Nanobody mutations against a cold-shock protein

How can one binder satisfy a surface that mixes aromatic rings, charges of both signs and exposed backbone? Rings need cover, while polar groups need partners to replace the water they lose. A nanobody faces this problem at a largely loop-built site on a cold-shock protein from Candidatus Lokiarchaeota. All structures and binding effects described here are computed, not measured.

Target sequence: MATGTVKWFNSRKGFGFITPSEGDKDVFVHYSAILTDGNEFATLYEGDEVTFESVQGEKGMEAHDVKVTKKAPRQERRGRNYNNNYY

Starting nanobody: QVQLQESGGGLVQAGGSLRLSCAASGHTVSIIEMGWFRQAPGKEREFVGAIRLEGGIPSYADSVKDRFTISRDNAKNTVYLEMNNLKPEDTAVYYCAALAVRDDSESSSSQEEYWGQGTQVTVSS

The predicted pose of the binder on its target:
């Protein structure tokens, strides 16, 4: 079980990199390796803190069983149909 | 900048079918994935299913697998949820959601989540 911080994640391509808490190489992550609790899209945001299993893969070290443990601040825009001007 | 509009909710008898629609509109962003979530009274919101608009392989929650089908109209950024063999436990507000990115983004993450206001589905016995 390793920990790290998402360095970047390209949502269109479905992959990115994690900066591990220990070690000196970023770890590749594909969206299919992301574990969710079933209440959000399987994606990552820059700055998310994660746990993962680091394994040797075809592109170098790869993350498996990636779980977000602390979310970075999100862009707070959601579809504009709730009227930002109320409340 | 993305606006999501759900339609197609309503009251249906158990065993019946219903089709939800979600149309996306907006400027300066590209939608990469759309999906459906639902929230029943007194429960947390839960994933129903989603589809990436490139690659096109839908995923579903186990509780709705084989009863619900997600499809899309590529030309209109519209997704549909076909719900068959509906059960009272499917009663919920159904939310459309989208992941989008800005076309002019650099290597940093530019993804944004957008959510609709929800449409009520009520399944009576």
């Amino acid at each position: 079980m390793a920990t790290g911080t998402v360095k970047w994640f390209n949502s269109r391509k479905g992959f990115g990199f994690i900066t591990p808490s220990e070690g000196d190489k970023d770890v590749f992550v594909h969206y299919s390796a992301i574990l969710t609790d079933g209440n959000e899209f399987a994606t990552l945001y820059e700055g998310d803190e994660v746990t993962f299993e680091s394994v040797q893969g075809e592109k170098g070290m790869e993350a498996h069983d990636v779980k977000v443990t602390k979310k970075a601040p999100r862009q707070e825009r959601r579809g504009r149909n709730y009227n930002n001007n109320y409340y | 900048q993305v606006q999501l509009q759900e339609s197609g909710g309503g009251l249906v008898q158990a065993g019946g079918s219903l089709r939800l629609s979600c149309a996306a509109s907006g400027h300066t962003v590209s939608i990469i994935e759309m999906g459906w979530f639902r929230q029943a009274p007194g429960k947390e919101r839960e994933f129903v299913g989603a589809i990436r608009l490139e690659g096109g392989i839908p995923s579903y929650a186990d509780s709705v697998k084989d009863r619900f089908t997600i499809s899309r109209d590529n030309a209109k950024n519209t997704v549909y949820l076909e719900m068959n063999n509906l059960k009272p436990e499917d009663t919920a507000v159904y939310y459309c959601a989208a992941l989008a990115v800005r076309d002019d983004s650099e290597s940093s993450s530019s993804q944004e989540e957008y959510w609709g206001q929800g449409t009520q589905v009520t399944v009576s016995s």

Numbering runs sequentially along each chain, without an antibody scheme. Mutations are always in the binder, whose variable loops are CDR1, CDR2 and CDR3. Each candidate is built on and compared with the working design, the best so far.

1. What does E106Y in CDR3 do? Result: Predicted affinity falls. The original glutamate has no steady partner on the target, and the tyrosine variant cannot be placed reliably, so contacts do not explain the loss.

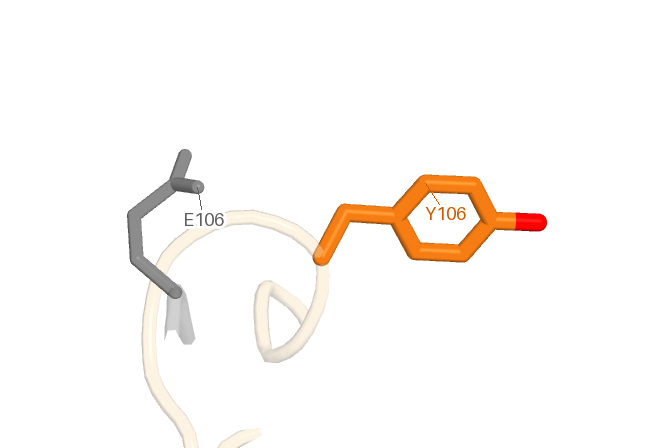
E106Y is laid onto the earlier pose, old side chain gray and new orange, with no target residue (otherwise blue) close enough to draw. Each close-up shows one of several predicted models, with close polar atoms joined by dashes; some don't hold up in repeat predictions, and the text doesn't count them.

2. What follows from R52G in CDR2? Result: Predicted affinity falls. The arginine hydrogen-bonds to the backbone of target S11 and R12 and rests against target Y31. Glycine has no side chain for either job, which plausibly explains why no dependable pose emerges.

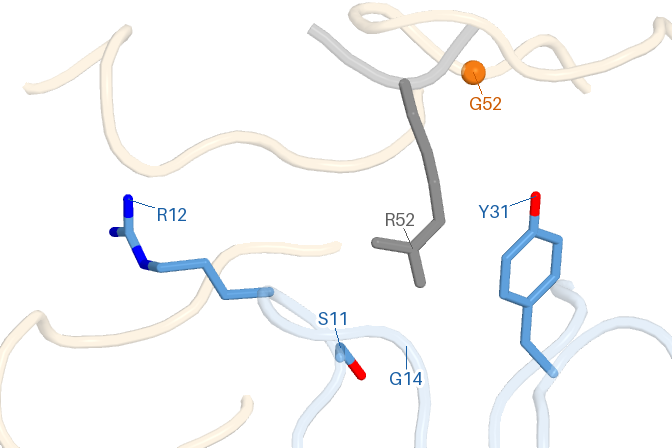
R52G is shown with target S11, R12, G14 and Y31.

3. How does S30E/A97Y/S108H fare? Result: Predicted affinity falls. Before mutation, binder S30 hydrogen-bonds to target R12, A97 lies against target F41, and S108 grazes target E46. A tyrosine might crowd F41, but the new pose is uncertain and no mutation is isolated.

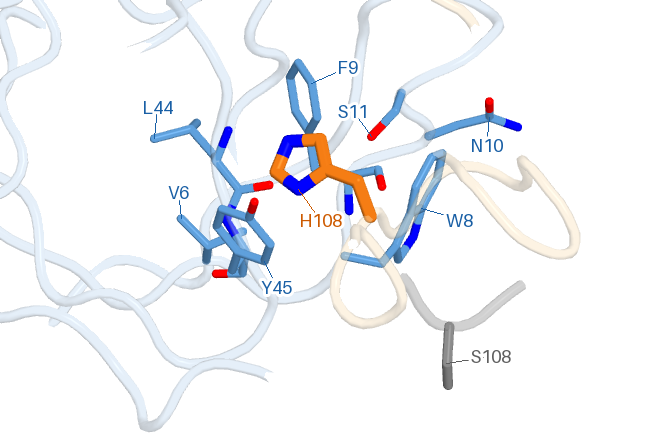
S108H is laid onto the earlier pose near target W8, F9, N10 and Y45.

4. What about M34G/L99R/Q111V? Result: Predicted affinity holds about level. The pose shifts, with binder position 34 still at the edge of target F41. Valine 111 keeps contact with target Y45 but loses glutamine's hydrogen bonds to target S11, T43 and the L44 backbone. Arginine 99 preserves packing on target F41 and T43 and adds a hydrogen bond to T43, perhaps compensating. The starting design stays.

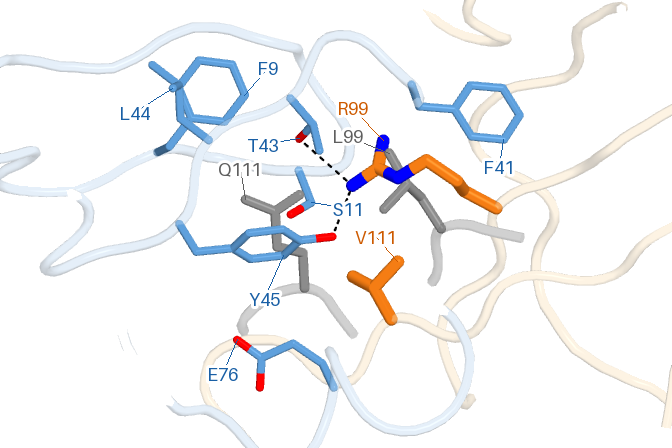
Q111V and L99R appear with target S11, F41, T43, L44 and Y45.

5. What happens with V101K/S108F in CDR3? Result: The pair makes predicted affinity fall. Binder V101 only brushes target S11 and R12, as S108 does target E46. Lysine near arginine could be repelled, but without a trustworthy pose this is conjecture.

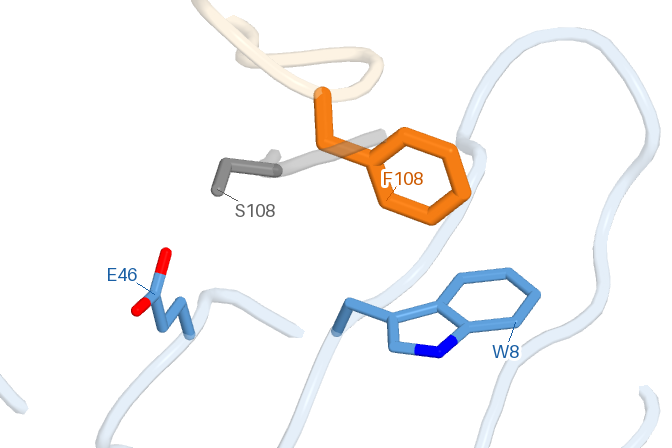
S108F is shown with target W8 and E46.

6. How does R52M/E54T/Y114R compare? Result: Predicted affinity falls, and the binder's placement is unclear. Methionine cannot reproduce R52's hydrogen bonds to the target backbone. The candidate also removes an acid near target R12 and the ring that meets target G79, so the cause may be shared.

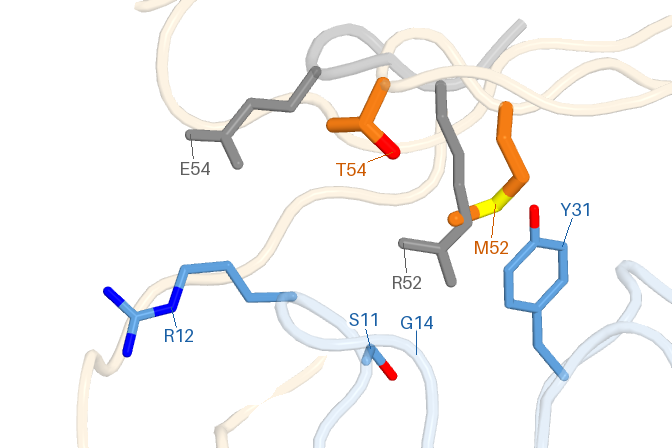
R52M and E54T appear with target S11, R12, G14 and Y31.

7. What does E33V/A98E/Y114T do? Result: Predicted affinity falls. In the working design, binder E33 presses against target F41, A98 just reaches it, and Y114 meets target G79. A shorter side chain at 33 may cover the ring less well, though no reliable pose confirms this.

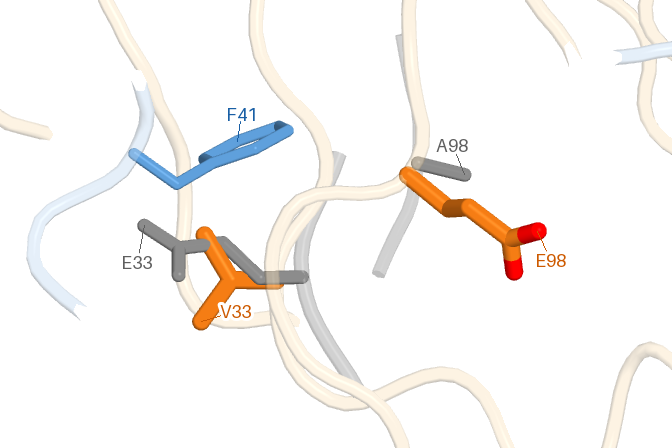
E33V and A98E are laid onto the earlier pose beside target F41.

8. What comes of E33R/S107Y/E113Q? Result: Predicted affinity rises, and this becomes the working design. In a shifted pose, arginine 33 keeps the contact with target F41, and tyrosine 107 reaches target W8 where serine had no steady partner. Glutamine 113 packs against F41 and hydrogen-bonds to its backbone, whereas glutamate only skimmed target R78. Framework R45 also gains a backbone hydrogen bond to target N39. Removing two acids may suit the region around target E40, but the mutations share the credit.

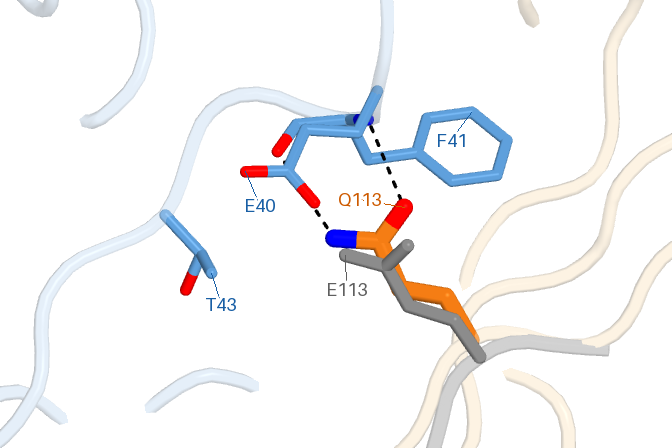
E113Q is shown with target E40, F41 and T43, the old binder laid onto the new pose.

9. What is the effect of Q111L/Q113H in CDR3? Result: Predicted affinity falls sharply, leaving no credible pose. The two glutamines hydrogen-bond to target S11, T43 and the backbone of F41 and L44. Leucine cannot do this, and histidine has a different reach. Since Q111V is tolerated alongside L99R in candidate 4, the loss cannot simply be assigned to position 111.

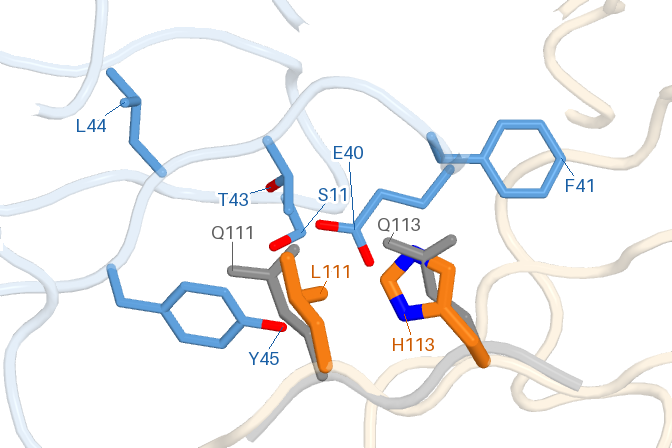
Q111L and Q113H are laid onto the earlier pose near target S11, F41, T43 and L44.

10. How does R33V/G35W/R52V perform? Result: There is a large fall in predicted affinity. Short valines replace one arginine that covers target F41 and another that bonds to the target S11 and R12 backbone. Tryptophan adds bulk where glycine sits near F41. Any of these could explain the unresolved pose.

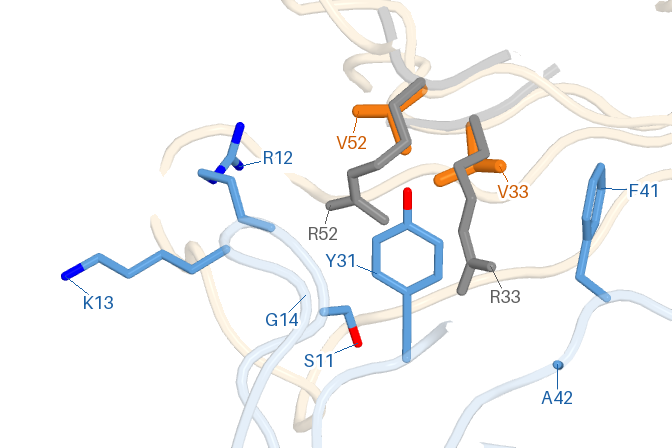
R52V and R33V are laid onto the earlier pose near target S11, R12, Y31 and F41.

11. What does R52H do alone? Result: Predicted affinity rises, and histidine is carried forward. It keeps the hydrogen bond to the target R12 backbone and the packing on target Y31, giving up the bond to S11. As the pose shifts, binder R33 also reaches Y31, while E106 loses a hydrogen bond with target N10. A compact ring that still donates a hydrogen bond seems to fit here, and glycine, methionine and valine offer no such side-chain donor.

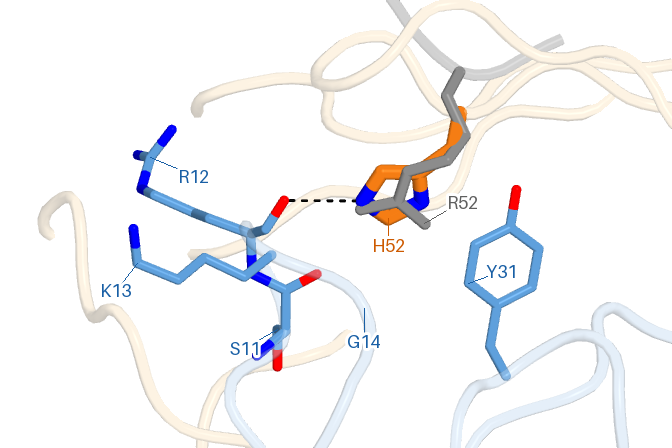
R52H is shown with target S11, R12, K13 and Y31.

12. What follows from I32G/Y107P? Result: Predicted affinity rises, making this the working design. Glycine gives up most of isoleucine's contact with target S11 and R12. Tyrosine 107 by now only skims the target, whereas proline nestles against target N10 and hydrogen-bonds through its backbone to S11. Binder E54 gains a salt bridge to R12, L99 reaches S11, and S30 trades its hydrogen bond to R12 for packing. Less bulk and a stiffer CDR3 may improve the fit, though neither mutation is tested alone.

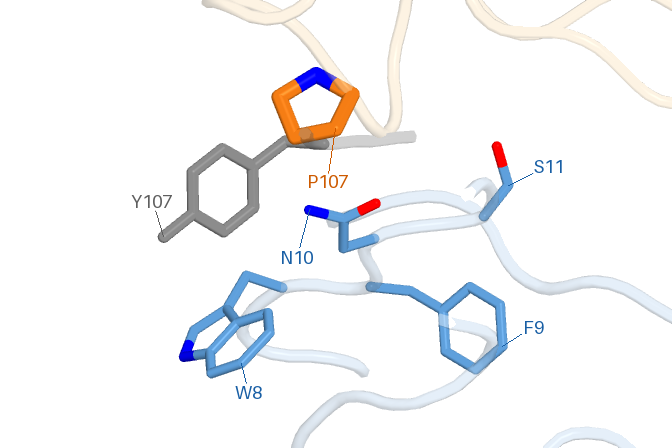
Y107P appears with target W8, F9, N10 and S11.

13. What about S30D in CDR1? Result: Predicted affinity falls. Serine lies against target R12, while aspartate instead forms a salt bridge with target R77. Binder Q111 gains a hydrogen bond to target S11, but A50 loses target F41 and L99 loses S11. The new charge pair apparently does not repay the lost packing.

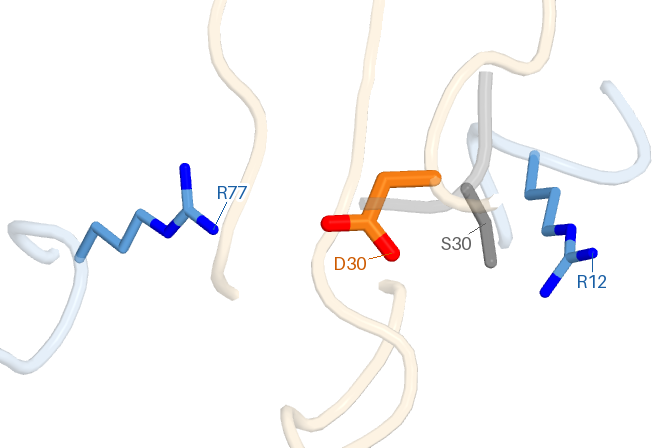
S30D is shown with target R12 and R77.

14. How does D104Q/P107Y/S110R in CDR3 fare? Result: Predicted affinity falls. Tyrosine reaches target W8 but gives up proline's contacts with target N10 and S11. Position 104 drifts from target R12, and arginine 110 merely grazes target R77. Binder S30, A50 and L99 also lose packing, suggesting a generally looser fit.

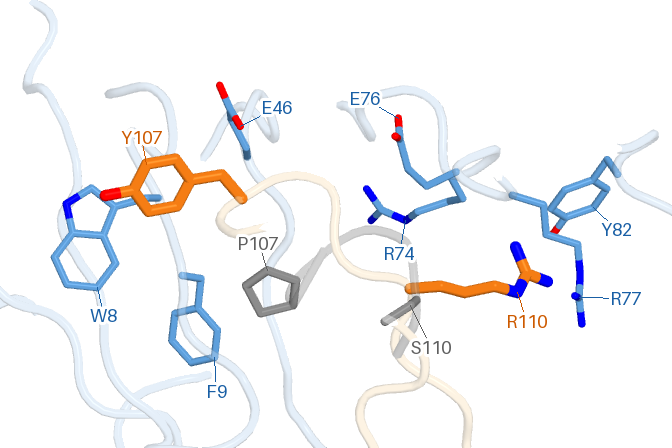
P107Y and S110R appear near target W8, F9, E46 and R77, the old binder laid onto the new pose.

15. What happens with G32D/D104Q? Result: Predicted affinity falls. Where glycine makes little contact, aspartate hydrogen-bonds to target S11 and the R12 backbone and forms a salt bridge with R12. Binder S108 gains contacts too. However, glutamine 104 has no steady partner, and binder S30, L99 and V101 lose their packing on S11 or R12, which may outweigh the gains.

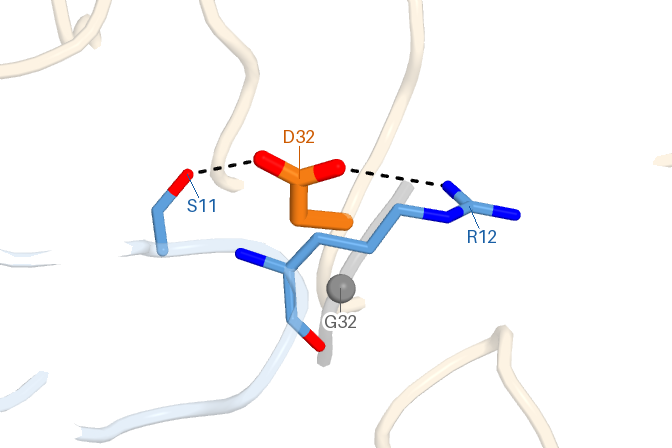
G32D is shown with target S11 and R12.

16. What does R33Q/D104L/P107Y do? Result: Predicted affinity falls steeply. In a shifted pose, glutamine 33 keeps arginine's contacts with target F41 and the A42 backbone but misses target Y31. Tyrosine 107 again exchanges target N10 and S11 for W8, and leucine 104 only brushes target Q75. Binder R45 loses its bond to target N39. New contacts, including a salt bridge from binder D103 to target R12, apparently cannot offset these losses.

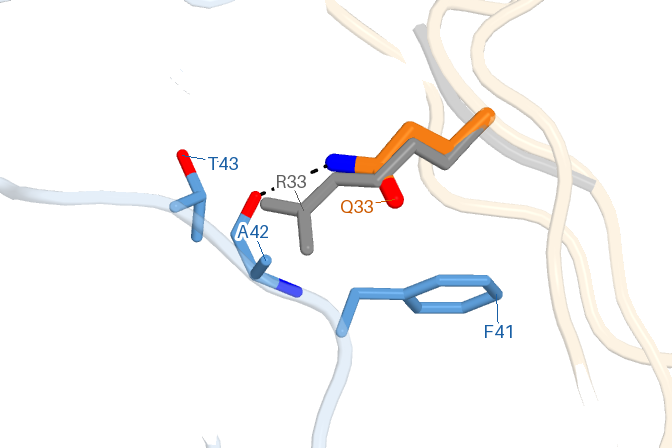
R33Q appears with target F41, A42 and T43, the old binder laid onto the new pose.

17. How does G32D/E106Y compare? Result: Predicted affinity is essentially unchanged, so the working design stays. Aspartate again hydrogen-bonds to target S11 and R12, now without the salt bridge, and binder S30, L99 and V101 again lose packing there. Tyrosine 106 settles against target Q75, which glutamate hardly reaches. Gains and losses seem to cancel, and the contrast with candidate 1 suggests that E106Y depends on context.

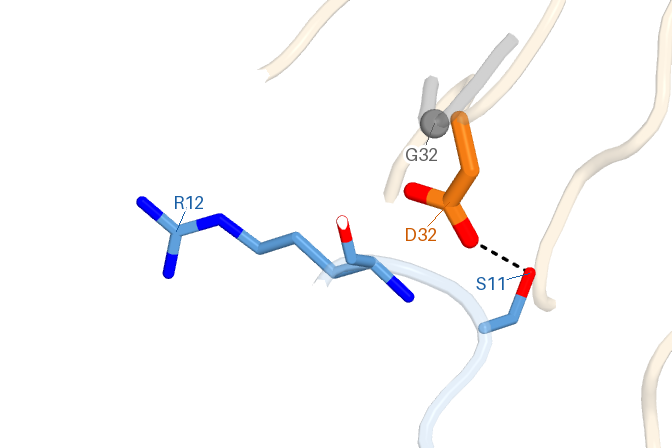
G32D appears beside target S11 and R12.

18. What comes of S30E/S110R? Result: Predicted affinity falls. Glutamate keeps serine's packing on target R12 and adds a salt bridge, while arginine 110 scarcely reaches target Q75. Binder A50 loses target F41, as with S30D, and P107 loses target N10. An acid at 30 may disturb the fit elsewhere, although this pair does not isolate it.

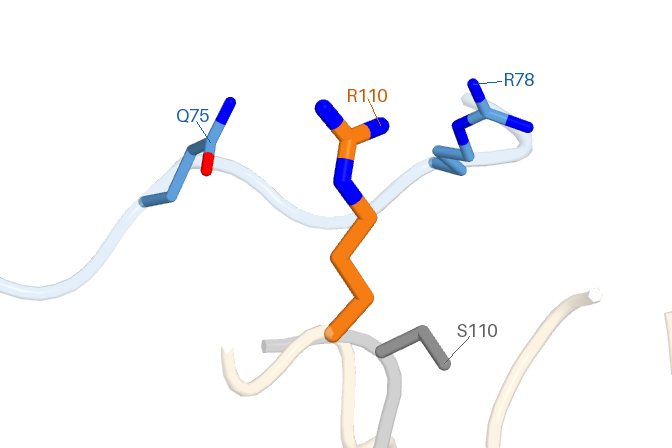
S110R is shown with target Q75 and R78.

The best design overall is candidate 12, which differs from the start by I32G/E33R/R52H/S107P/E113Q. Its predicted affinity is far higher than the starting design's, and its interface is modelled with moderate confidence.

Final nanobody: QVQLQESGGGLVQAGGSLRLSCAASGHTVSIGRMGWFRQAPGKEREFVGAIHLEGGIPSYADSVKDRFTISRDNAKNTVYLEMNNLKPEDTAVYYCAALAVRDDSEPSSSQEQYWGQGTQVTVSS

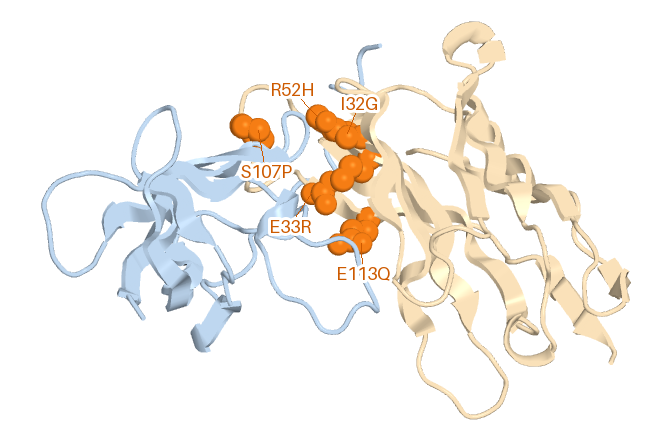
The final complex shows the target in pale blue, the binder in pale orange and the side chains changed from the start as orange spheres.

What does this target want from a binder? The predictions favor surrounding target F41 with small A50 and A97, hydrophobic F37 and L99, and the long side chains of R33 and Q113. R33 also reaches target Y31, and neutral Q113 hydrogen-bonds to target E40 and the F41 backbone. Framework R45 and F47 hold the target backbone at N39 and G38, while Q111 supplies an amide to target T43 and the L44 backbone.

Around target N10 to K13, the predictions favor a compact hydrogen-bonding ring at binder 52, an acid at 54, serine at 30, and glycine at 32 together with proline at 107. They disfavor stripping the donor from 52, placing acids at 30 and, within the combinations tried, shortening R33 or replacing both CDR3 glutamines. Above all, they argue against adding a salt bridge at the cost of existing packing.